Point mutations in a minibinder against bacterial 2-aminomuconate deaminase

The starting design is a 67-residue helical minibinder that rests its second and third helices, and the loop between them, against a patch of strands and loops on bacterial 2-aminomuconate deaminase. All structures and binding outcomes here are computational predictions, and none comes from an experiment.

Target sequence: MTEAVHAAAAPAPVGRYPHARRAGGLLFLSGIGPRDPATDTVPGNVLDAEGRVIARDIAAQTRAVLANVRTVLQASGARWEDLVDVTVYLTDMADFAAYNAVWAEHFPDPAAAPCRTTLGIDALPTPIAIEMKCVATIGRHPTPLSRPAGEGGTIGGADGGVRATDADAPASMKE

Starting binder sequence: SYEEELKKLAKLYEKAVEILPKKDVKMFYNAVKQLLNMPLPDDSKENIAKHLIKYFEKKIEEEKAKR

This is the structural model for those sequences.
């Protein structure tokens, strides 16, 4: 059977799809961008009055993507080391070295890192410079030590923030 | 360093005031304000400052070429 995963602490999808889908001992994550779910902004972007990006830091965006990947993995009952395959999409291959340096910080042991493909592409659906498509292994069903209802679970009781069910989507930048 | 790039931005802003249209000068000012207020480490802010320098240098060059 397959099962959709919804990750309340990850950025909301921009279309009709789940954050991940479990199938056959594998977890397939939807494409994950660098949007910060708490502020609904992309870290490190400088915008003009029309909301267009005029400067950015690809390292900040890469860190934000990887943080969102961790959030979806946690919501799915998977661990970081369960990642097996990652496809990385960059809108500008000049960003490769800086993104790759952040990657090395998060996967310092190449023998433990997931398989990786990095591609240069023309554009992404939102004004971002990087997105990742990930696959992970997942063991049996996630049944952490009888995960008592209401307890933050052994995986790490969530972030410390307010727990309203999720969403905060402040929105825009203003002066 | 981030501080060195900020000094470059300040010098470039003086040039921009003399060359760029007022809307672009305002955009430059607001871009630096966004950078200064970002809650990011200095190495990230240095990279953004370098991007802003290249962006506004190109704007200035384009404006000069309109003659």
């Amino acid at each position: 059977m397959t099962e959709a995963v919804h990750a309340a602490a990850a950025p909301a999808p921009v279309g009709r799809y789940p954050h991940a889908r479990r199938a056959g001992g594998l977890l397939f994550l939807s494409g994950i961008g660098p949007r910060d779910p708490a502020t609904d902004t992309v870290p490190g972007n400088v915008l003009d009055a029309e909301g267009r990006v005029i400067a950015r830091d690809i390292a900040a965006q890469t860190r934000a993507v990887l943080a969102n990947v961790r959030t979806v993995l946690q919501a799915s009952g998977a661990r970081w080391e369960d990642l097996v395959d990652v496809t990385v999409y960059l809108t500008d291959m000049a960003d490769f070295a800086a993104y790759n340096a952040v990657w090395a910080e998060h996967f310092p042991d190449p023998a433990a890192a997931p398989c990786r493909t990095t591609l240069g592409i023309d554009a992404l659906p939102t004004p971002i410079a990087i997105e990742m498509k990930c696959v992970a292994t997942i063991g049996r069903h996630p049944t952490p030590l009888s995960r008592p209802a209401g307890e933050g679970g052994t995986i790490g009781g969530a972030d410390g923030g307010v727990r309203a069910t999720d969403a905060d989507a402040p929105a825009s930048m203003k002066e | 360093s981030y501080e060195e790039e900020l000094k470059k931005l300040a010098k470039l802003y003086e040039k921009a005031v003399e060359i760029l249209p007022k809307k672009d000068v305002k955009m430059f000012y607001n871009a630096v304000k966004q950078l200064l207020n970002m809650p990011l480490p200095d190495d990230s802010k240095e990279n953004i400052a370098k991007h802003l320098i290249k962006y506004f240098e190109k704007k200035i060059e384009e404006e000069k070429a309109k003659r």

Target residues V46, I54 and A55 form a small hydrophobic surface, and binder L52 touches all three. Around it, binder M27 lies against target D48 and I54, M38 against G44 and V46, I48 against G44 and D57, and Y55 against I54. Binder Q34 contacts target V46 and hydrogen bonds to the backbone of L47, while binder H51 contacts A55 and R56 and bonds to the R56 backbone. Binder S44 and N47 both hydrogen bond to target D57. Each trial mutates the best binder so far, called the baseline.

Trial 1 assesses M38H, in the binder's connecting loop, and predicted binding is weaker than that of the baseline. Histidine keeps the contact with target G44 and adds a hydrogen bond to the N45 backbone, but gives up V46, and binder M27 loses target D48. The new bond apparently does not repay the lost packing.

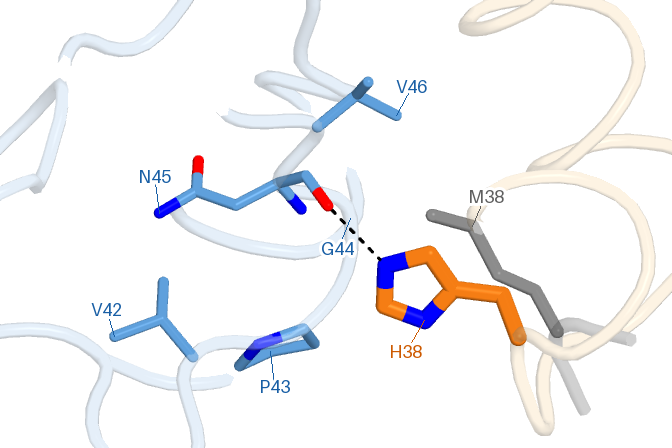
Binder mutation M38H, with the old side chain in gray, the new one in orange and target residues V42 to V46 in blue. Throughout, dashed lines are the polar contacts of just the one model drawn; the discussion ignores those that don't recur across predictions.

Given S44K in helix 3, trial 2 is expected to bind far more weakly. Serine hydrogen bonds to target D57, whereas the lysine variant cannot be placed reliably on the target. Lysine could in principle pair with aspartate, so the result suggests that a short side chain matters more here than complementary charge.

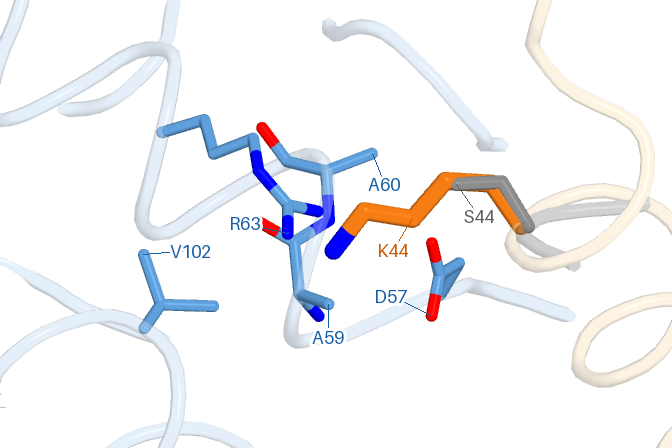
S44K overlaid on the baseline pose, near target D57, A59, A60 and R63.

With L52I in helix 3, the trial 3 binder likely ranks below the baseline. Where leucine packs against target V46, I54 and A55, isoleucine only grazes V46 and A55. The binder shifts, bringing its F56 onto target I54. Isoleucine branches closer to the backbone and probably fills this site less well.

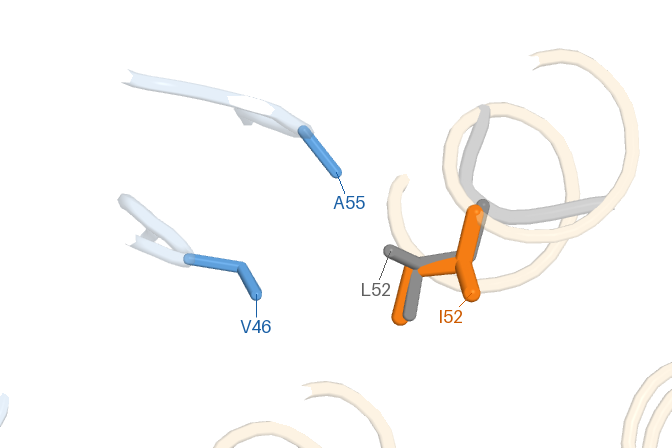
L52I beside target V46 and A55, with the earlier binder overlaid on the new pose.

For predicted binding, A31Q in trial 4 is strongly detrimental. This helix 2 alanine lightly brushes target V46 and I54, and with glutamine no dependable binding arrangement emerges. A larger, polar side chain may crowd the hydrophobic surface.

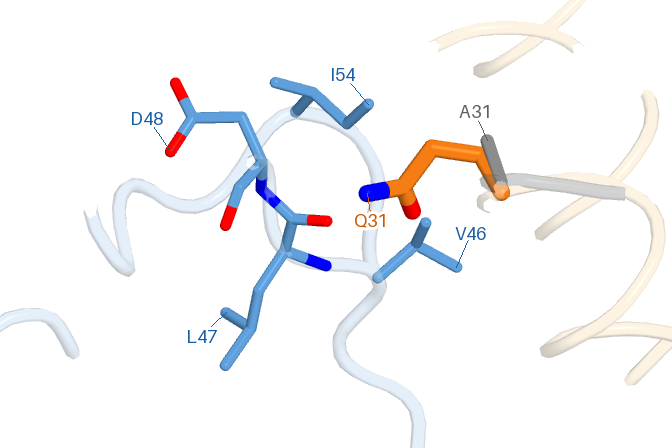
A31Q overlaid on the baseline pose, near target V46, L47, D48 and I54.

Trial 5 places K45L in helix 3, and computed affinity rises above the baseline. Neither lysine nor leucine makes a lasting contact with the target, although binder F56 now settles against target I54. The effect appears indirect, and the contacts do not reveal how it arises. K45L is carried forward.

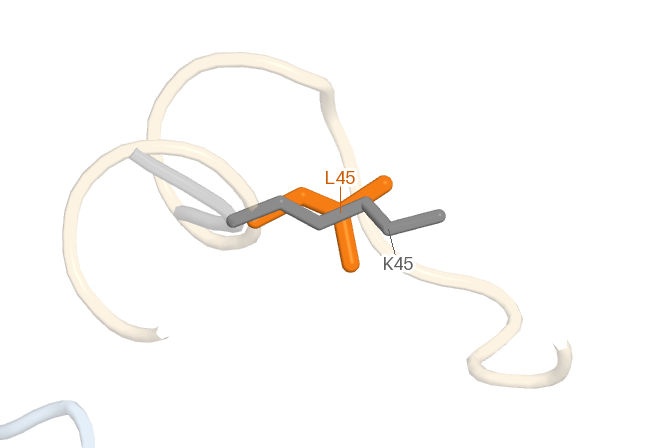
K45L, with no target residue near enough to draw.

Trial 6 assesses S44P together with F56Q, and modelled binding is far weaker than that of the baseline. Binder S44 bonds to target D57 and F56 covers target I54, but the variant has no trustworthy placement. Proline removes a hydroxyl and constrains the backbone, while glutamine replaces an aromatic ring with an amide. Either or both could be responsible.

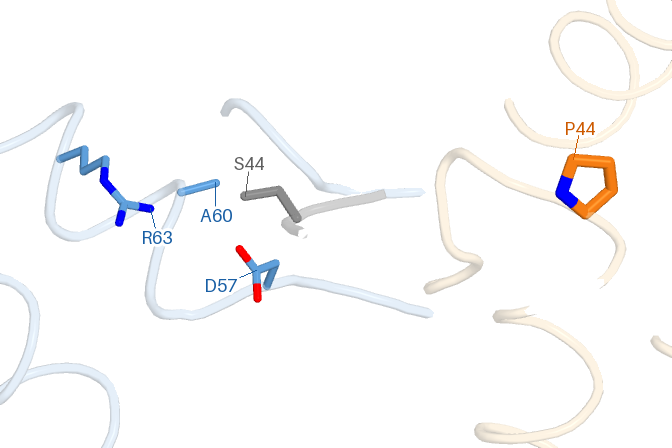
S44P overlaid on the baseline pose, near target D57, A60 and R63.

Given Q34L and L40K in trial 7, the expectation is greatly diminished binding. In the baseline, binder Q34 touches target V46 and bonds to the L47 backbone, and loop residue L40 rests on target A60. The variant's position is uncertain. A leucine side chain cannot form that bond, and lysine brings charge to a nonpolar contact, but the two effects cannot be separated.

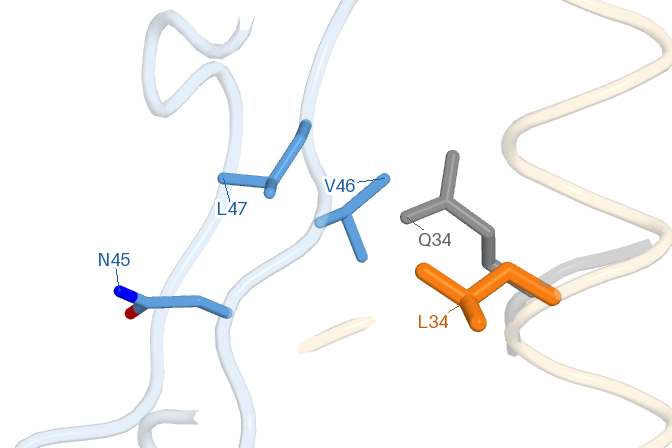
Q34L overlaid on the baseline pose, near target N45, V46 and L47.

With K26V in helix 2, the trial 8 binder likely ranks far below the baseline. Neither side chain touches the target consistently, yet the binder moves and its M38 loses target G44. The contacts leave the size of this drop unexplained.

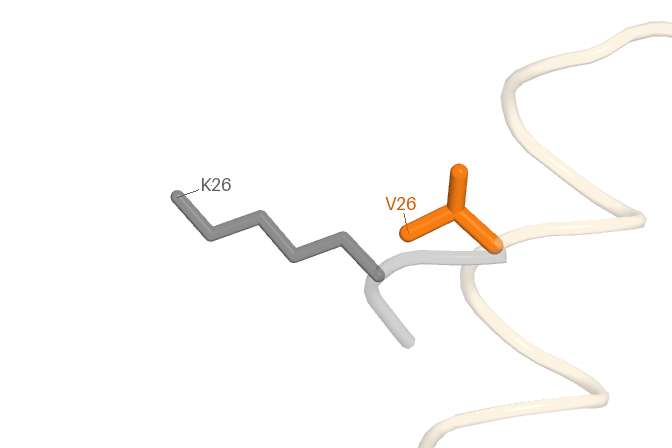
K26V, with no target residue within drawing distance.

In modelled binding, the trial 9 pair Q34M and Y55L is strongly detrimental. Binder Q34 engages target V46 and L47, and Y55 lies on target I54, whereas the variant finds no convincing fit. Both replacements are hydrophobic, but methionine lacks the amide that bonds to the backbone and leucine has less reach than tyrosine. Either loss may contribute.

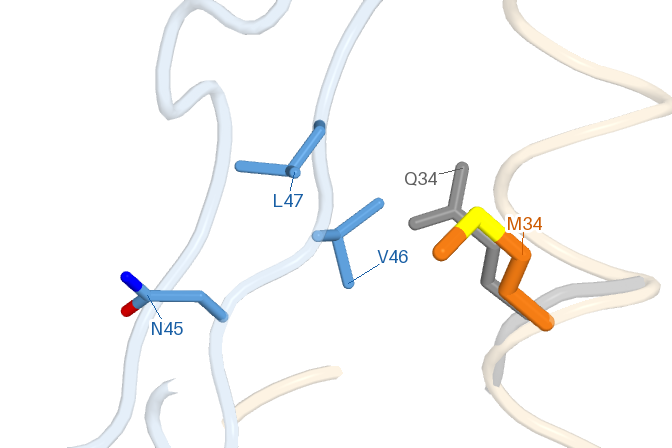
Q34M overlaid on the baseline pose, near target N45, V46 and L47.

Trial 10 introduces L52Y, and predicted affinity falls far below the baseline. Leucine's contacts with target V46, I54 and A55 give way to a complex that cannot be modelled with confidence. Tyrosine is probably too bulky for this central site. Together with L52I, this suggests a need for leucine's particular shape.

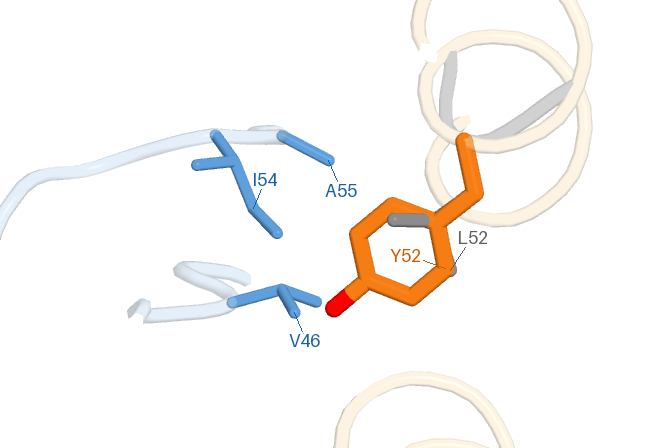
L52Y overlaid on the baseline pose, near target V46, I54 and A55.

Trial 11 assesses Y55W in helix 3, and computed binding is weaker than that of the baseline. Tryptophan lies against target I54 just as tyrosine does. The larger ring finds no additional partner, and the contacts do not account for the decline.

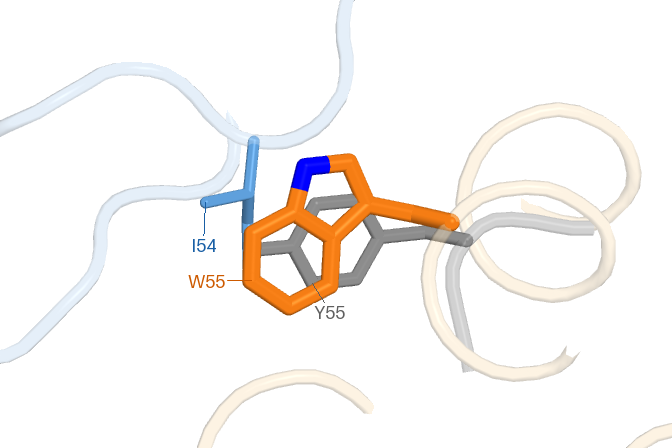
Y55W beside target I54.

Given H51Q in helix 3, trial 12 is expected to bind better. In the current baseline, histidine touches target A55 but lacks the bond to the R56 backbone seen in the starting design. Glutamine keeps the A55 contact and restores that bond, perhaps because its flexible amide reaches the backbone more easily than a rigid ring. H51Q joins K45L in the baseline.

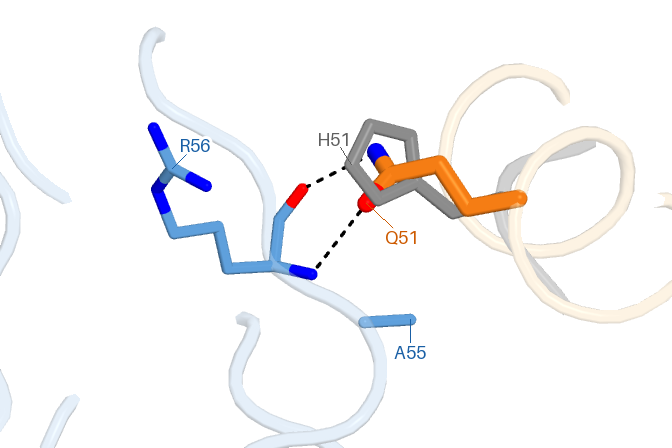
H51Q beside target A55 and R56.

With M27N and I48R, the trial 13 binder likely ranks far below the baseline. Beforehand, binder M27 rests on target D48, and I48 on target G44 and D57. Afterward, no reliable arrangement is found. Although both positions face aspartates, polar or charged replacements may sacrifice close packing, and neither mutation can be singled out.

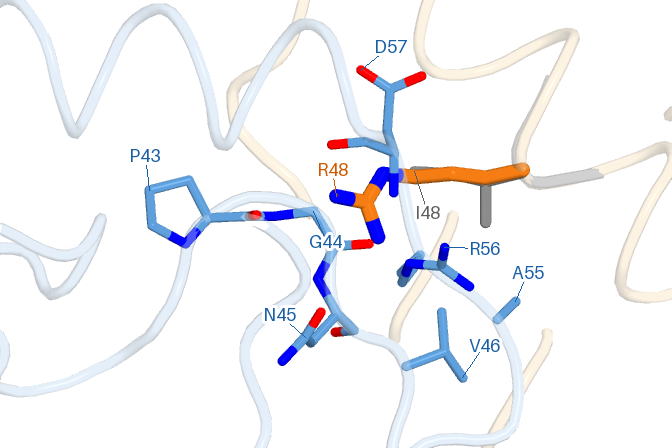
I48R overlaid on the baseline pose, near target P43 to V46 and A55 to D57.

For predicted binding, Q34E with Y55W in trial 14 is strongly detrimental. Binder W55 stays on target I54, but position 34 leaves V46 and the L47 backbone for target V162. As the binder shifts, its L40 loses target A60, and its S44 and N47 lose D57. Y55W alone cost less on an earlier baseline, which hints that Q34E adds to the loss, possibly because a carboxylate cannot donate a hydrogen bond as an amide can.

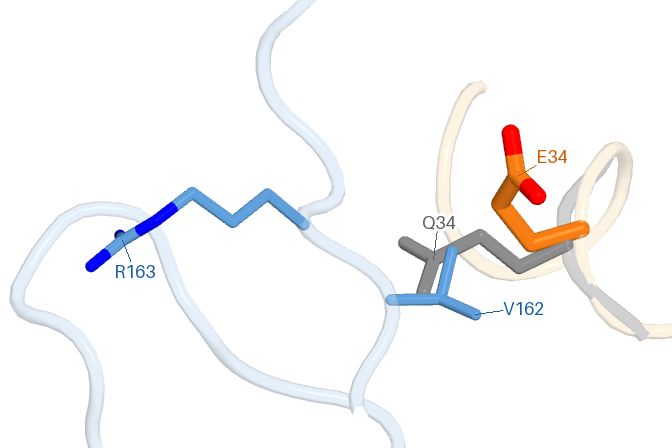
Q34E near target V162 and R163, with the earlier binder overlaid on the new pose.

Trial 15 combines K26V and M38Q, and computed affinity increases over the baseline. The binder shifts, with position 26 still making no regular contact. At position 38, methionine's packing against target G44 is replaced by hydrogen bonds from glutamine to the backbones of both G44 and N45. Histidine bonded only to N45, so an amide may match this stretch of backbone better. K26V alone was strongly unfavorable on an earlier baseline, which makes M38Q the more plausible contributor, but it is untested alone and the gain belongs to the pair. Both are carried forward.

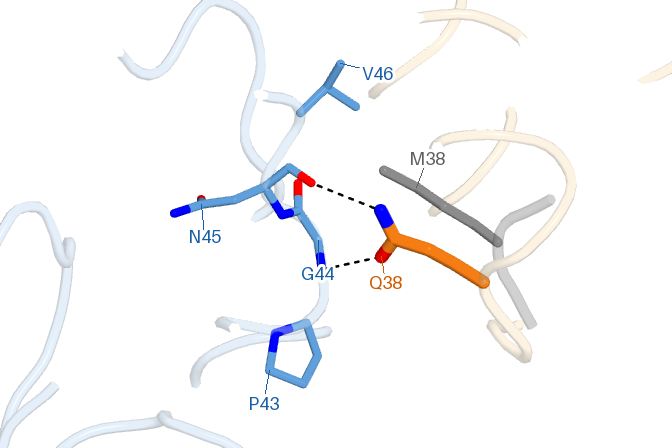
M38Q beside target P43, G44, N45 and V46.

Trial 16 assesses F56H in helix 3, and predicted binding is far weaker than that of the baseline. Phenylalanine covers target I54, while the histidine variant has no well-defined position. A smaller, more polar ring probably suits isoleucine poorly, which is also consistent with the earlier pair containing F56Q.

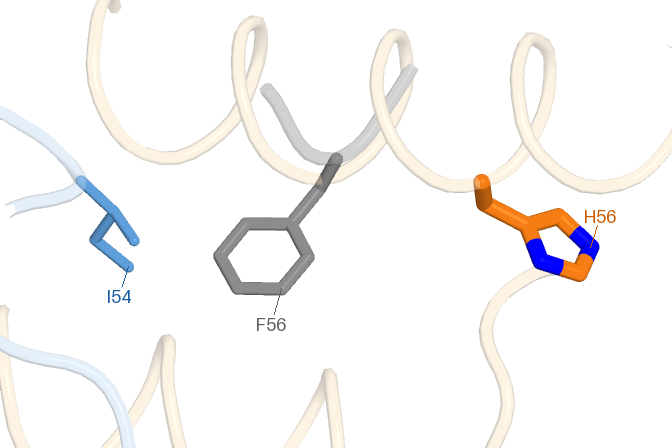
F56H overlaid on the baseline pose, near target I54.

The best design is that of trial 15, carrying K26V, M38Q, K45L and H51Q. It is predicted to bind far better than the starting design, and its interface is modelled with confidence.

Final binder sequence: SYEEELKKLAKLYEKAVEILPKKDVVMFYNAVKQLLNQPLPDDSLENIAKQLIKYFEKKIEEEKAKR

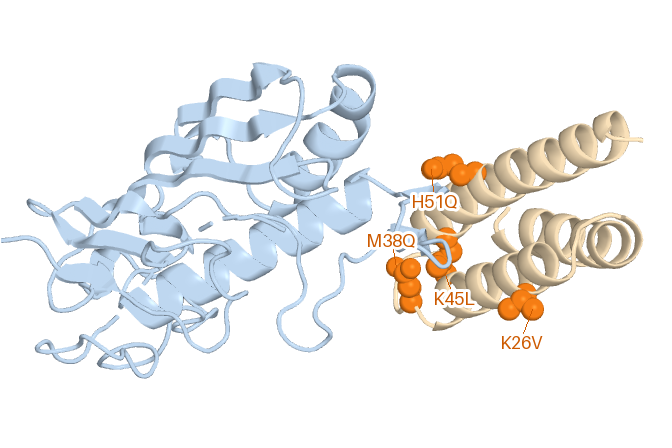
The final complex, with the target in pale blue, the binder in pale orange and side chains that differ from the start as orange spheres.

The predictions favor a binder that covers target V46, I54 and A55 with closely fitted hydrophobic side chains: leucine at binder position 52, tyrosine at 55 and phenylalanine at 56, with a small alanine at 31. Around this center, they favor glutamines that hydrogen bond to the target backbone, with binder Q34 reaching L47, Q38 reaching G44 and N45, and Q51 reaching R56. The binder's short polar S44 and N47 hold target D57, while its M27, L40 and I48 supply further packing. Leucine at binder position 45 helps without steady contact, and valine at 26 is supported only alongside Q38 and Q51.

The predictions disfavor extra bulk at binder positions 31, 44, 52 and 55, altered branching at 52, and histidine at 38 or 56. They also argue against replacing Q34 or putting polar or charged residues at 27, 40 and 48, although that evidence comes only from paired mutations.